The target is a thioesterase from Gammaproteobacteria.

Target sequence: MIEHRSQIEFQVPFFDVDSMHIAWHGHYAKYFELARCQLLEELGHDYDAMAASGFSWPIVDLRVRYMRSLTFKQWVRVTATLKRWDQQLRIAYRVRDRDSGASLARGSTLQVPVEIESGQRYPDTPDAVRAALARFAQRS

Starting binder sequence: MRLLNYDESLELARRAYRKAVRAGDRRMVRLALGYMADLAWDFKPRELEAELRKFLTPEQMEELSDFAEANSEEFYRFAEQ

Modelled complex:
């Protein structure tokens, strides 16, 4: 049994850094989102599919631990690992220097399903999630 | 490859930990502890964090978590035997 994990790589762009050439701490949510979108696409149930099933999945908790700064032109790898997907979606993130492997930051997001039409938090696992996880399990 | 929920992941990790200890496999003990440290960080379960903190510092938990994340395939191969 293997946790599903996606990754992206990018070079820290100029407009993400401050006058000290250090990435602003708020951009990490953007970096996590890019990795999360890749993960969800690989699972076959991305944000378009979620909306088509009648649910939005707003983030209700974001955690970041900053260990070392990201600097202009640094190559980084961001991994997103699926930790839970039932009536909650929890994803863990790790930011590493692509070249050295050094751990630079880690994070976590928690999302909950909200019915688009009613705006109400859905207290159970949407059927589309059950179907997506079943397909993922069969693929392996 | 089936996605494990939190409870299944914790059970897998505790089994792997006990198996590694019985075998004297120090590397795998570190991987299992790191996997549990990841679960504690990701899910913030009070019981698991408190249990690990009895003998690990926060710095050790971070180091083990990093080690386990980097070697996750090795851990899963061991845990699934």
């Amino acid at each position: 049994m293997i946790e599903h994990r996606s990754q992206i790589e990018f070079q820290v762009p100029f407009f993400d850094v401050d006058s000290m050439h250090i990435a602003w701490h708020g951009h990490y949510a953007k970096y996590f989102e890019l990795a999360r979108c890749q993960l969800l696409e690989e699972l076959g149930h991305d944000y378009d599919a979620m909306a088509a099933s009648g649910f939005s999945w707003p983030i209700v908790d974001l955690r970041v631990r900053y260990m070392r700064s990201l600097t202009f032109k640094q190559w980084v790898r961001v991994t997103a690992t699926l930790k839970r997907w039932d009536q909650q979606l929890r994803i863990a993130y790790r930011v590493r220097d692509r070249d050295s492997g050094a751990s630079l930051a880690r994070g976590s997001t928690l999302q909950v399903p909200v019915e688009i039409e009613s705006g109400q938090r859905y207290p159970d696992t949407p059927d589309a999630v059950r179907a997506a996880l079943a397909r993922f399990a069969q693929r392996s | 490859m089936r996605l494990l929920n939190y409870d299944e992941s914790l059970e897998l990790a505790r089994r792997a930990y006990r198996k590694a200890v019985r075998a004297g496999d120090r590397r795998m003990v570190r991987l299992a502890l790191g996997y549990m440290a990841d679960l504690a960080w990701d899910f913030k379960p009070r019981e698991l964090e408190a249990e690990l903190r009895k003998f690990l510092t926060p710095e050790q938990m971070e180091e083990l978590s990093d080690f386990a994340e980097a070697n996750s395939e090795e851990f899963y191969r061991f845990a699934e035997q």

All structures and outcomes are computed rather than measured, with the effect of each change judged from how a structure prediction model scores the interface.

## Mutant 1

L3N replaces the binder's Leu3, a loop residue resting on target Leu82 and Leu133, and E69D shortens a helix 4 glutamate paired with target Arg5 and Arg96. The mutant ranks about level with the starting design, which remains the reference. Asn3 hydrogen-bonds to the backbone of target Trp85, while Asp69 keeps both salt bridges and adds target Arg94. The changes may be neutral or may offset each other.

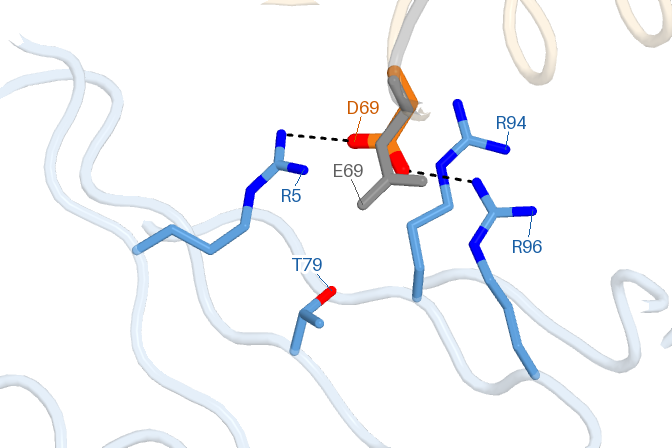
E69D beside target Arg5, Arg94 and Arg96, with the old side chain gray, the new one orange and target residues blue. Only one of the repeated predictions is pictured each time, with dashes for its possible hydrogen bonds; the text follows the consensus of the predictions, so the two can differ.

## Mutant 2

E69D returns with W41F and A70K. Binder Trp41, in helix 2, lies against target Arg63, Arg65, Arg106, Gly107 and Ser108, while Ala70 grazes target Arg96. The modelled interface improves, and this mutant becomes the reference. Phe41 retains all those contacts except Ser108, suggesting that a smaller ring suffices. Asp69 again pairs with three arginines, and Lys70 leans on target Arg96 despite their like charges. No change can be credited alone.

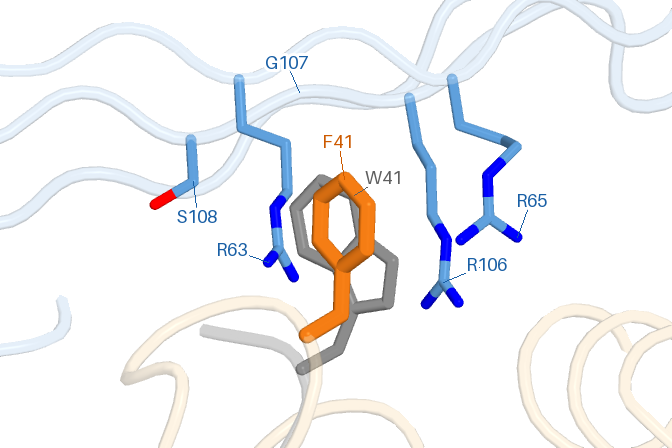
W41F among target Arg63, Arg65, Arg106, Gly107 and Ser108.

## Mutant 3

The changes are A37R, F43L and S65R. In helix 2, Ala37 brushes target Arg106 and Phe43 covers target Lys83, Arg84 and Arg90; in helix 4, Ser65 hydrogen-bonds to target Arg94 and Arg106. The mutant ranks far lower and cannot be placed reliably on the target. Repulsion between the added arginines and this basic surface is plausible, as is a cost from losing the ring.

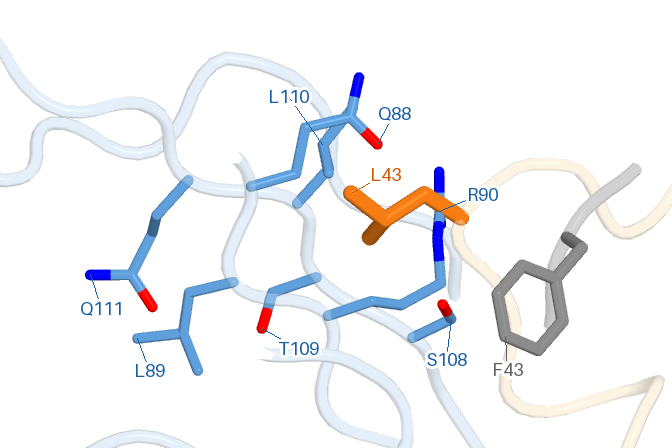
F43L, overlaid on the reference pose, near target Arg90, Ser108 and Leu110.

## Mutant 4

M1S, F41L and Y76F alter binder Met1, which contacts target Ile2 and Phe136, the arginine-flanked Phe41, and Tyr76, which touches target Met1 and hydrogen-bonds to target Glu3. Together they are predicted to weaken binding. Leu41 reaches only target Arg106, Phe76 loses the hydrogen bond, and Ser1 makes little contact. A branched side chain probably spans the flat arginine groups less well than a ring.

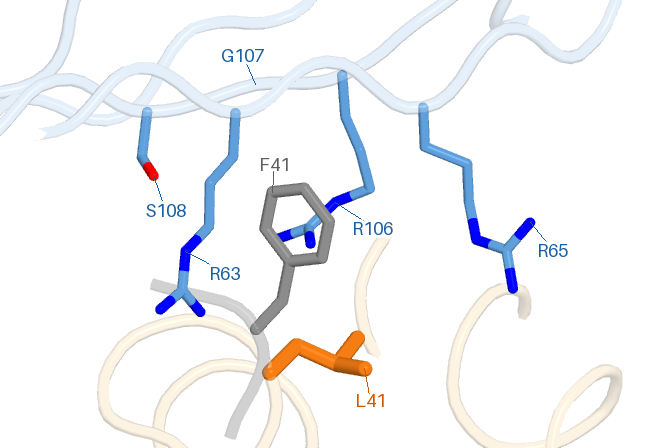
F41L with target Arg63, Arg65 and Arg106.

## Mutant 5

F41N replaces the same ring, K70H the lysine on target Arg96, and E80D a helix 4 glutamate hydrogen-bonded to the backbone of target Met1. This combination is far inferior by the score. No dependable binding arrangement emerges, so loss of the aromatic surface is only a candidate explanation.

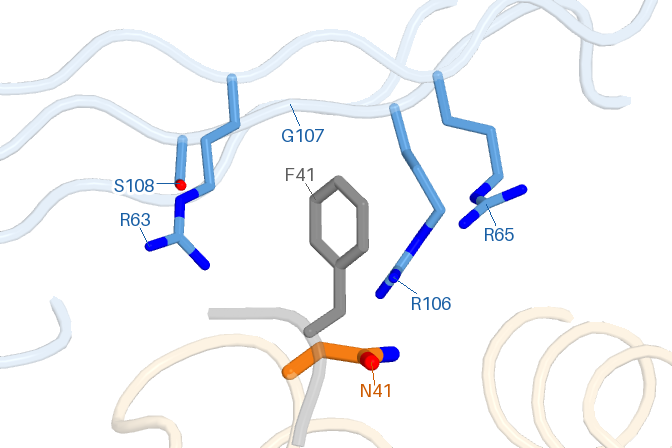
F41N near target Arg63, Arg65 and Arg106.

## Mutant 6

S9V changes a helix 1 serine without a consistent partner, and K70E reverses the charge beside target Arg96. The mutant ranks lower. Glu70 forms a salt bridge with that arginine and Val9 remains unengaged, while binder Leu3 leaves target Arg84 and Trp85. The contacts do not clearly explain the decline, but an added charge pair evidently guarantees no gain.

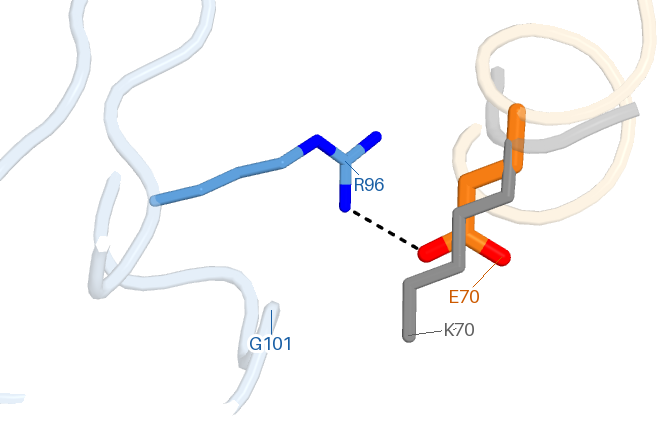
K70E beside target Arg96 and Gly101.

## Mutant 7

F41L and K70Q remove the ring spanning target Arg63, Arg65, Arg106 and Gly107 and the lysine against target Arg96. The modelled interface deteriorates. Gln70 scarcely reaches Arg96, and Leu41 again keeps only target Arg106. This repeat of mutant 4 suggests a preference for an aromatic residue, although neither mutant isolates it.

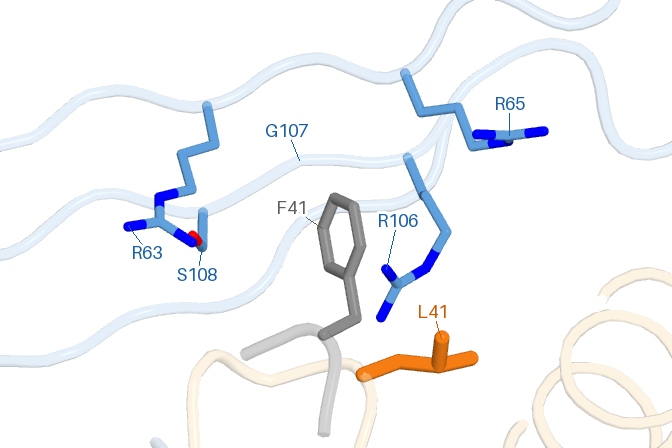
F41L facing target Arg63, Arg65, Arg106 and Gly107.

## Mutant 8

S9K lengthens the binder's unengaged Ser9, and F43W enlarges the ring on target Lys83, Arg84 and Arg90. The pair is predicted to strengthen binding greatly, and the mutant becomes the reference. Lys9 forms a salt bridge with target Glu3, Trp43 lies against target Lys83 and Arg90, and binder Leu3 gains a backbone hydrogen bond with target Arg84. Both the charge pair and an indole suited to cationic neighbours may contribute.

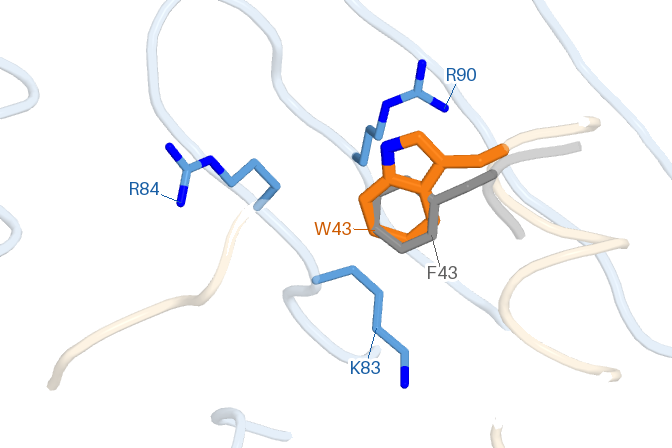
F43W with target Lys83, Arg84 and Arg90.

## Mutant 9

W43F and D69E restore starting residues where Trp43 meets target Lys83 and Arg90 and Asp69 meets target Arg5, Arg94 and Arg96. The result is inferior by the score. Glu69 keeps the salt bridges and Phe43 regains target Arg84, but binder Leu3 and Ser65 lose backbone hydrogen bonds. Since mutant 1 exchanges these acids with little net effect, the smaller ring is the likelier cause.

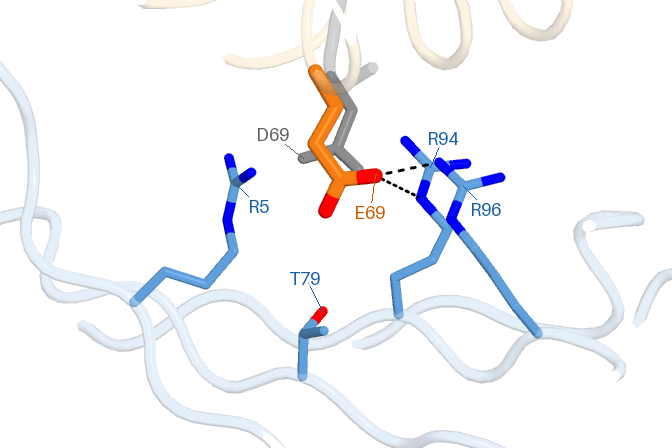
D69E among target Arg5, Arg94 and Arg96.

## Mutant 10

K70Q, S72W and E80Y all lie in helix 4, where Lys70 contacts target Arg96, Ser72 skims target Arg5, and Glu80 hydrogen-bonds to target Met1. The modelled interface deteriorates sharply. Gln70 stays on Arg96, Tyr80 meets target Ile2, and Trp72 spreads over target Met1, Glu3 and Arg5. Binder Lys9 loses its salt bridge to Glu3, possibly through crowding by the tryptophan, and binder Asp38 loses its pairing with target Arg106.

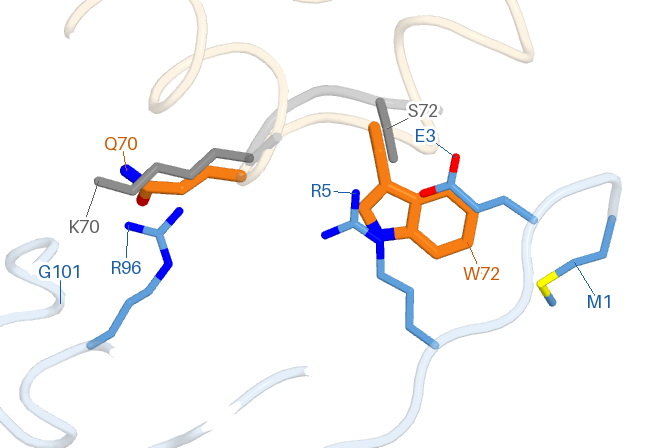
S72W and K70Q with target Met1, Glu3, Arg5 and Arg96.

## Mutant 11

E8K reverses a helix 1 charge at the edge of target Arg84, and D66E extends a helix 4 acid paired with target Arg96. Binding is predicted to weaken. Lys8 finds no lasting partner, whereas Glu66 bridges target Arg94 and Arg96. These contacts leave the result unexplained, though added positive charge near Arg84 may be unfavorable.

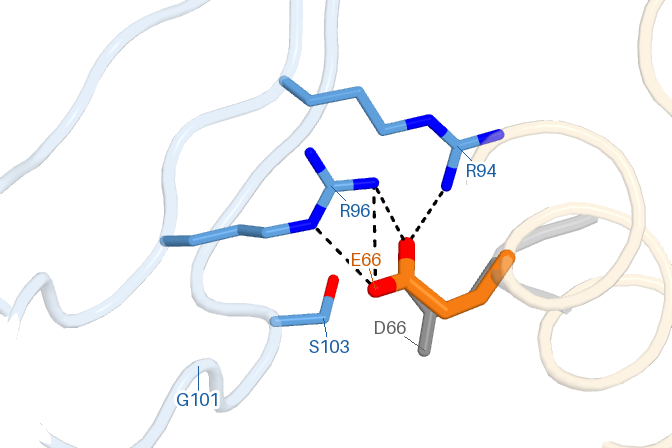
D66E beside target Arg94 and Arg96.

## Mutant 12

L3Q and W43D put polar residues in place of Leu3, on target Leu82 and Arg84, and Trp43, on target Lys83 and Arg90. The mutant ranks below the reference. Gln3 shifts to target Trp85, and Asp43 pairs with target Arg90. The new polar interactions apparently fail to repay the lost packing.

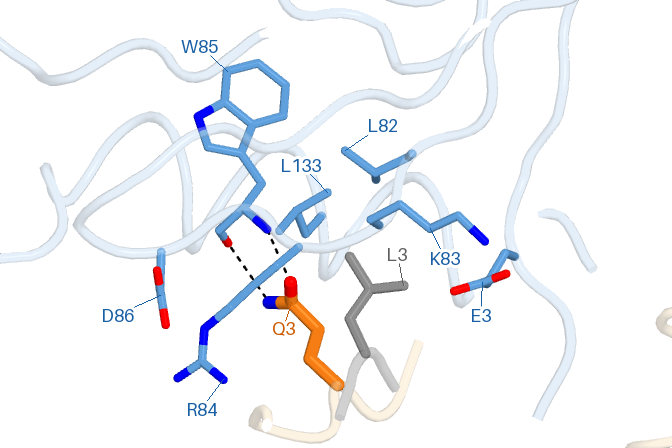
L3Q near target Leu82, Arg84 and Trp85.

## Mutant 13

R2M, L4H and Y76I surround target Met1, which binder Arg2 touches lightly and binder Leu4 and Tyr76 more fully. By the score, the mutant is inferior. The replacements keep similar contacts with that methionine, but Ile76 cannot make the tyrosine's hydrogen bond to target Glu3, a plausible source of the decline.

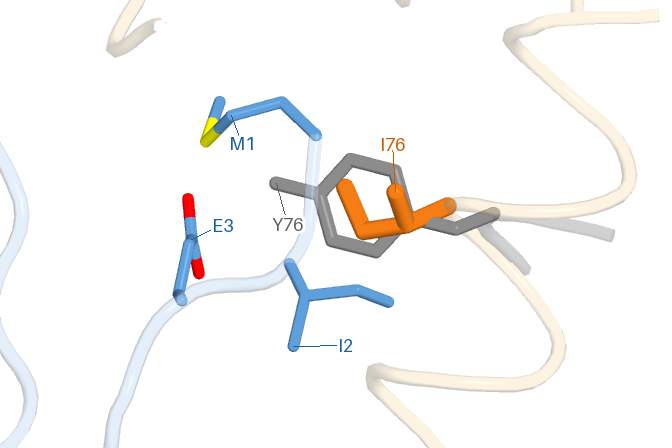
Y76I with target Met1, Ile2 and Glu3.

## Mutant 14

K9V removes the binder's salt bridge to target Glu3, and K44R replaces a loop lysine lying on target Arg63. Predicted binding weakens greatly. Val9 hardly reaches Glu3, Arg44 has no stable partner, and binder Leu3 and Trp43 part from target Arg84 and Lys83, respectively. Losing the Lys9 anchor may let the binder shift.

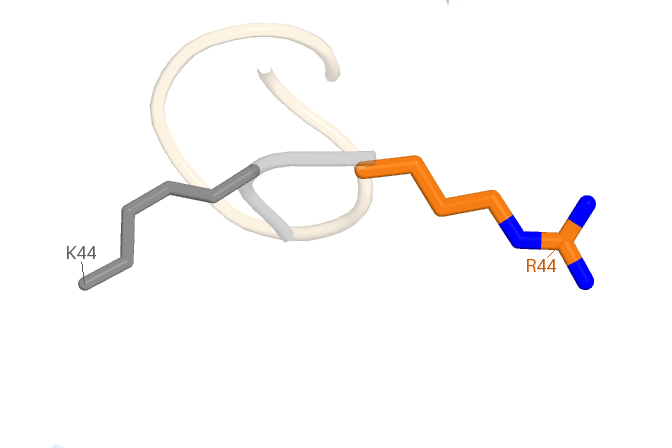
K44R, with the reference binder overlaid on the new pose and no target residue near enough to draw.

## Mutant 15

M1E alters the binder's first residue, which rests on target Phe136, and Y76T shortens the side chain contacting target Met1 and Glu3. This mutant ranks lower. Binder Glu1 and Thr76 only graze target Met1, so lost packing and the missing hydrogen bond to Glu3 probably both matter.

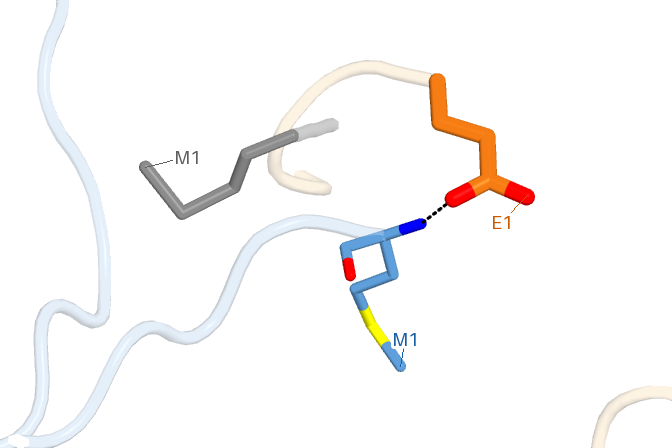
M1E near target Met1, with the reference binder overlaid on the new pose.

## Mutant 16

K44R recurs with P45D, in the loop where Lys44 touches target Arg63 and Pro45 has no regular partner. The mutant is superior by the score and becomes the reference. Arg44 stays against Arg63 despite the like charge and adds a salt bridge to target Asp61. Asp45 makes no persistent contact but may alter the loop's shape or charge. The contrast with mutant 14 suggests that the effect of Arg44 depends on accompanying changes.

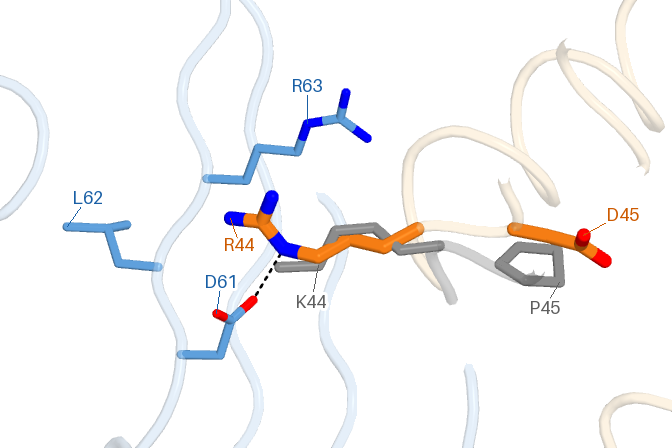
K44R and P45D beside target Asp61, Leu62 and Arg63.

## What the predictions favor

Mutant 16 is the best design overall, carrying S9K, W41F, F43W, K44R, P45D, E69D and A70K. It ranks far above the starting design, and its interface is predicted with confidence.

Final binder sequence: MRLLNYDEKLELARRAYRKAVRAGDRRMVRLALGYMADLAFDWRDRELEAELRKFLTPEQMEELSDFADKNSEEFYRFAEQ

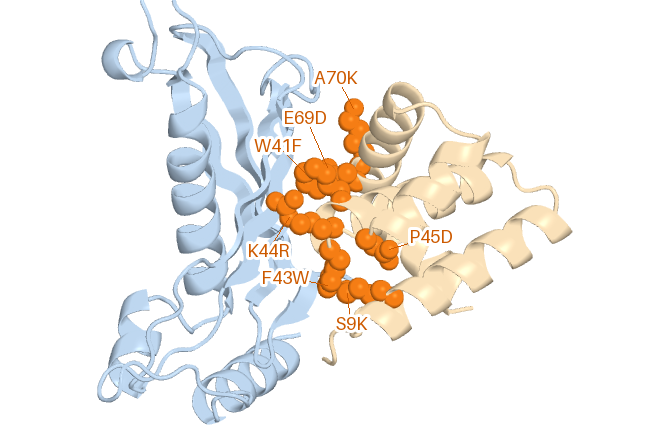
The final complex, with the target pale blue, the binder pale orange and side chains that differ from the start as orange spheres.

Because every mutant combines changes, preferences at single positions are inferences. The predictions favor aromatic rings against the target's basic side chains: binder Phe41 across Arg63, Arg65 and Arg106, and binder Trp43 against Lys83 and Arg90. Around them, binder Asp38, Glu62, Asp66 and Asp69 supply acids for the target's arginines, and the small Ser65 adds hydrogen bonds.

Positive charge suits particular sites, with binder Lys9 and Arg44 reaching target Glu3 and Asp61, and binder Lys70 accommodated beside target Arg96. At the periphery, the predictions favor a hydrophobic Leu3 on target Leu82 and a Tyr76 that offers both a ring to target Met1 and a hydroxyl to target Glu3.

They disfavor combinations that put nonaromatic residues at binder positions 41 or 43, arginines at 37 and 65, or bulky rings at 72 and 80, as well as those that remove Tyr76 or trade packing for an extra salt bridge.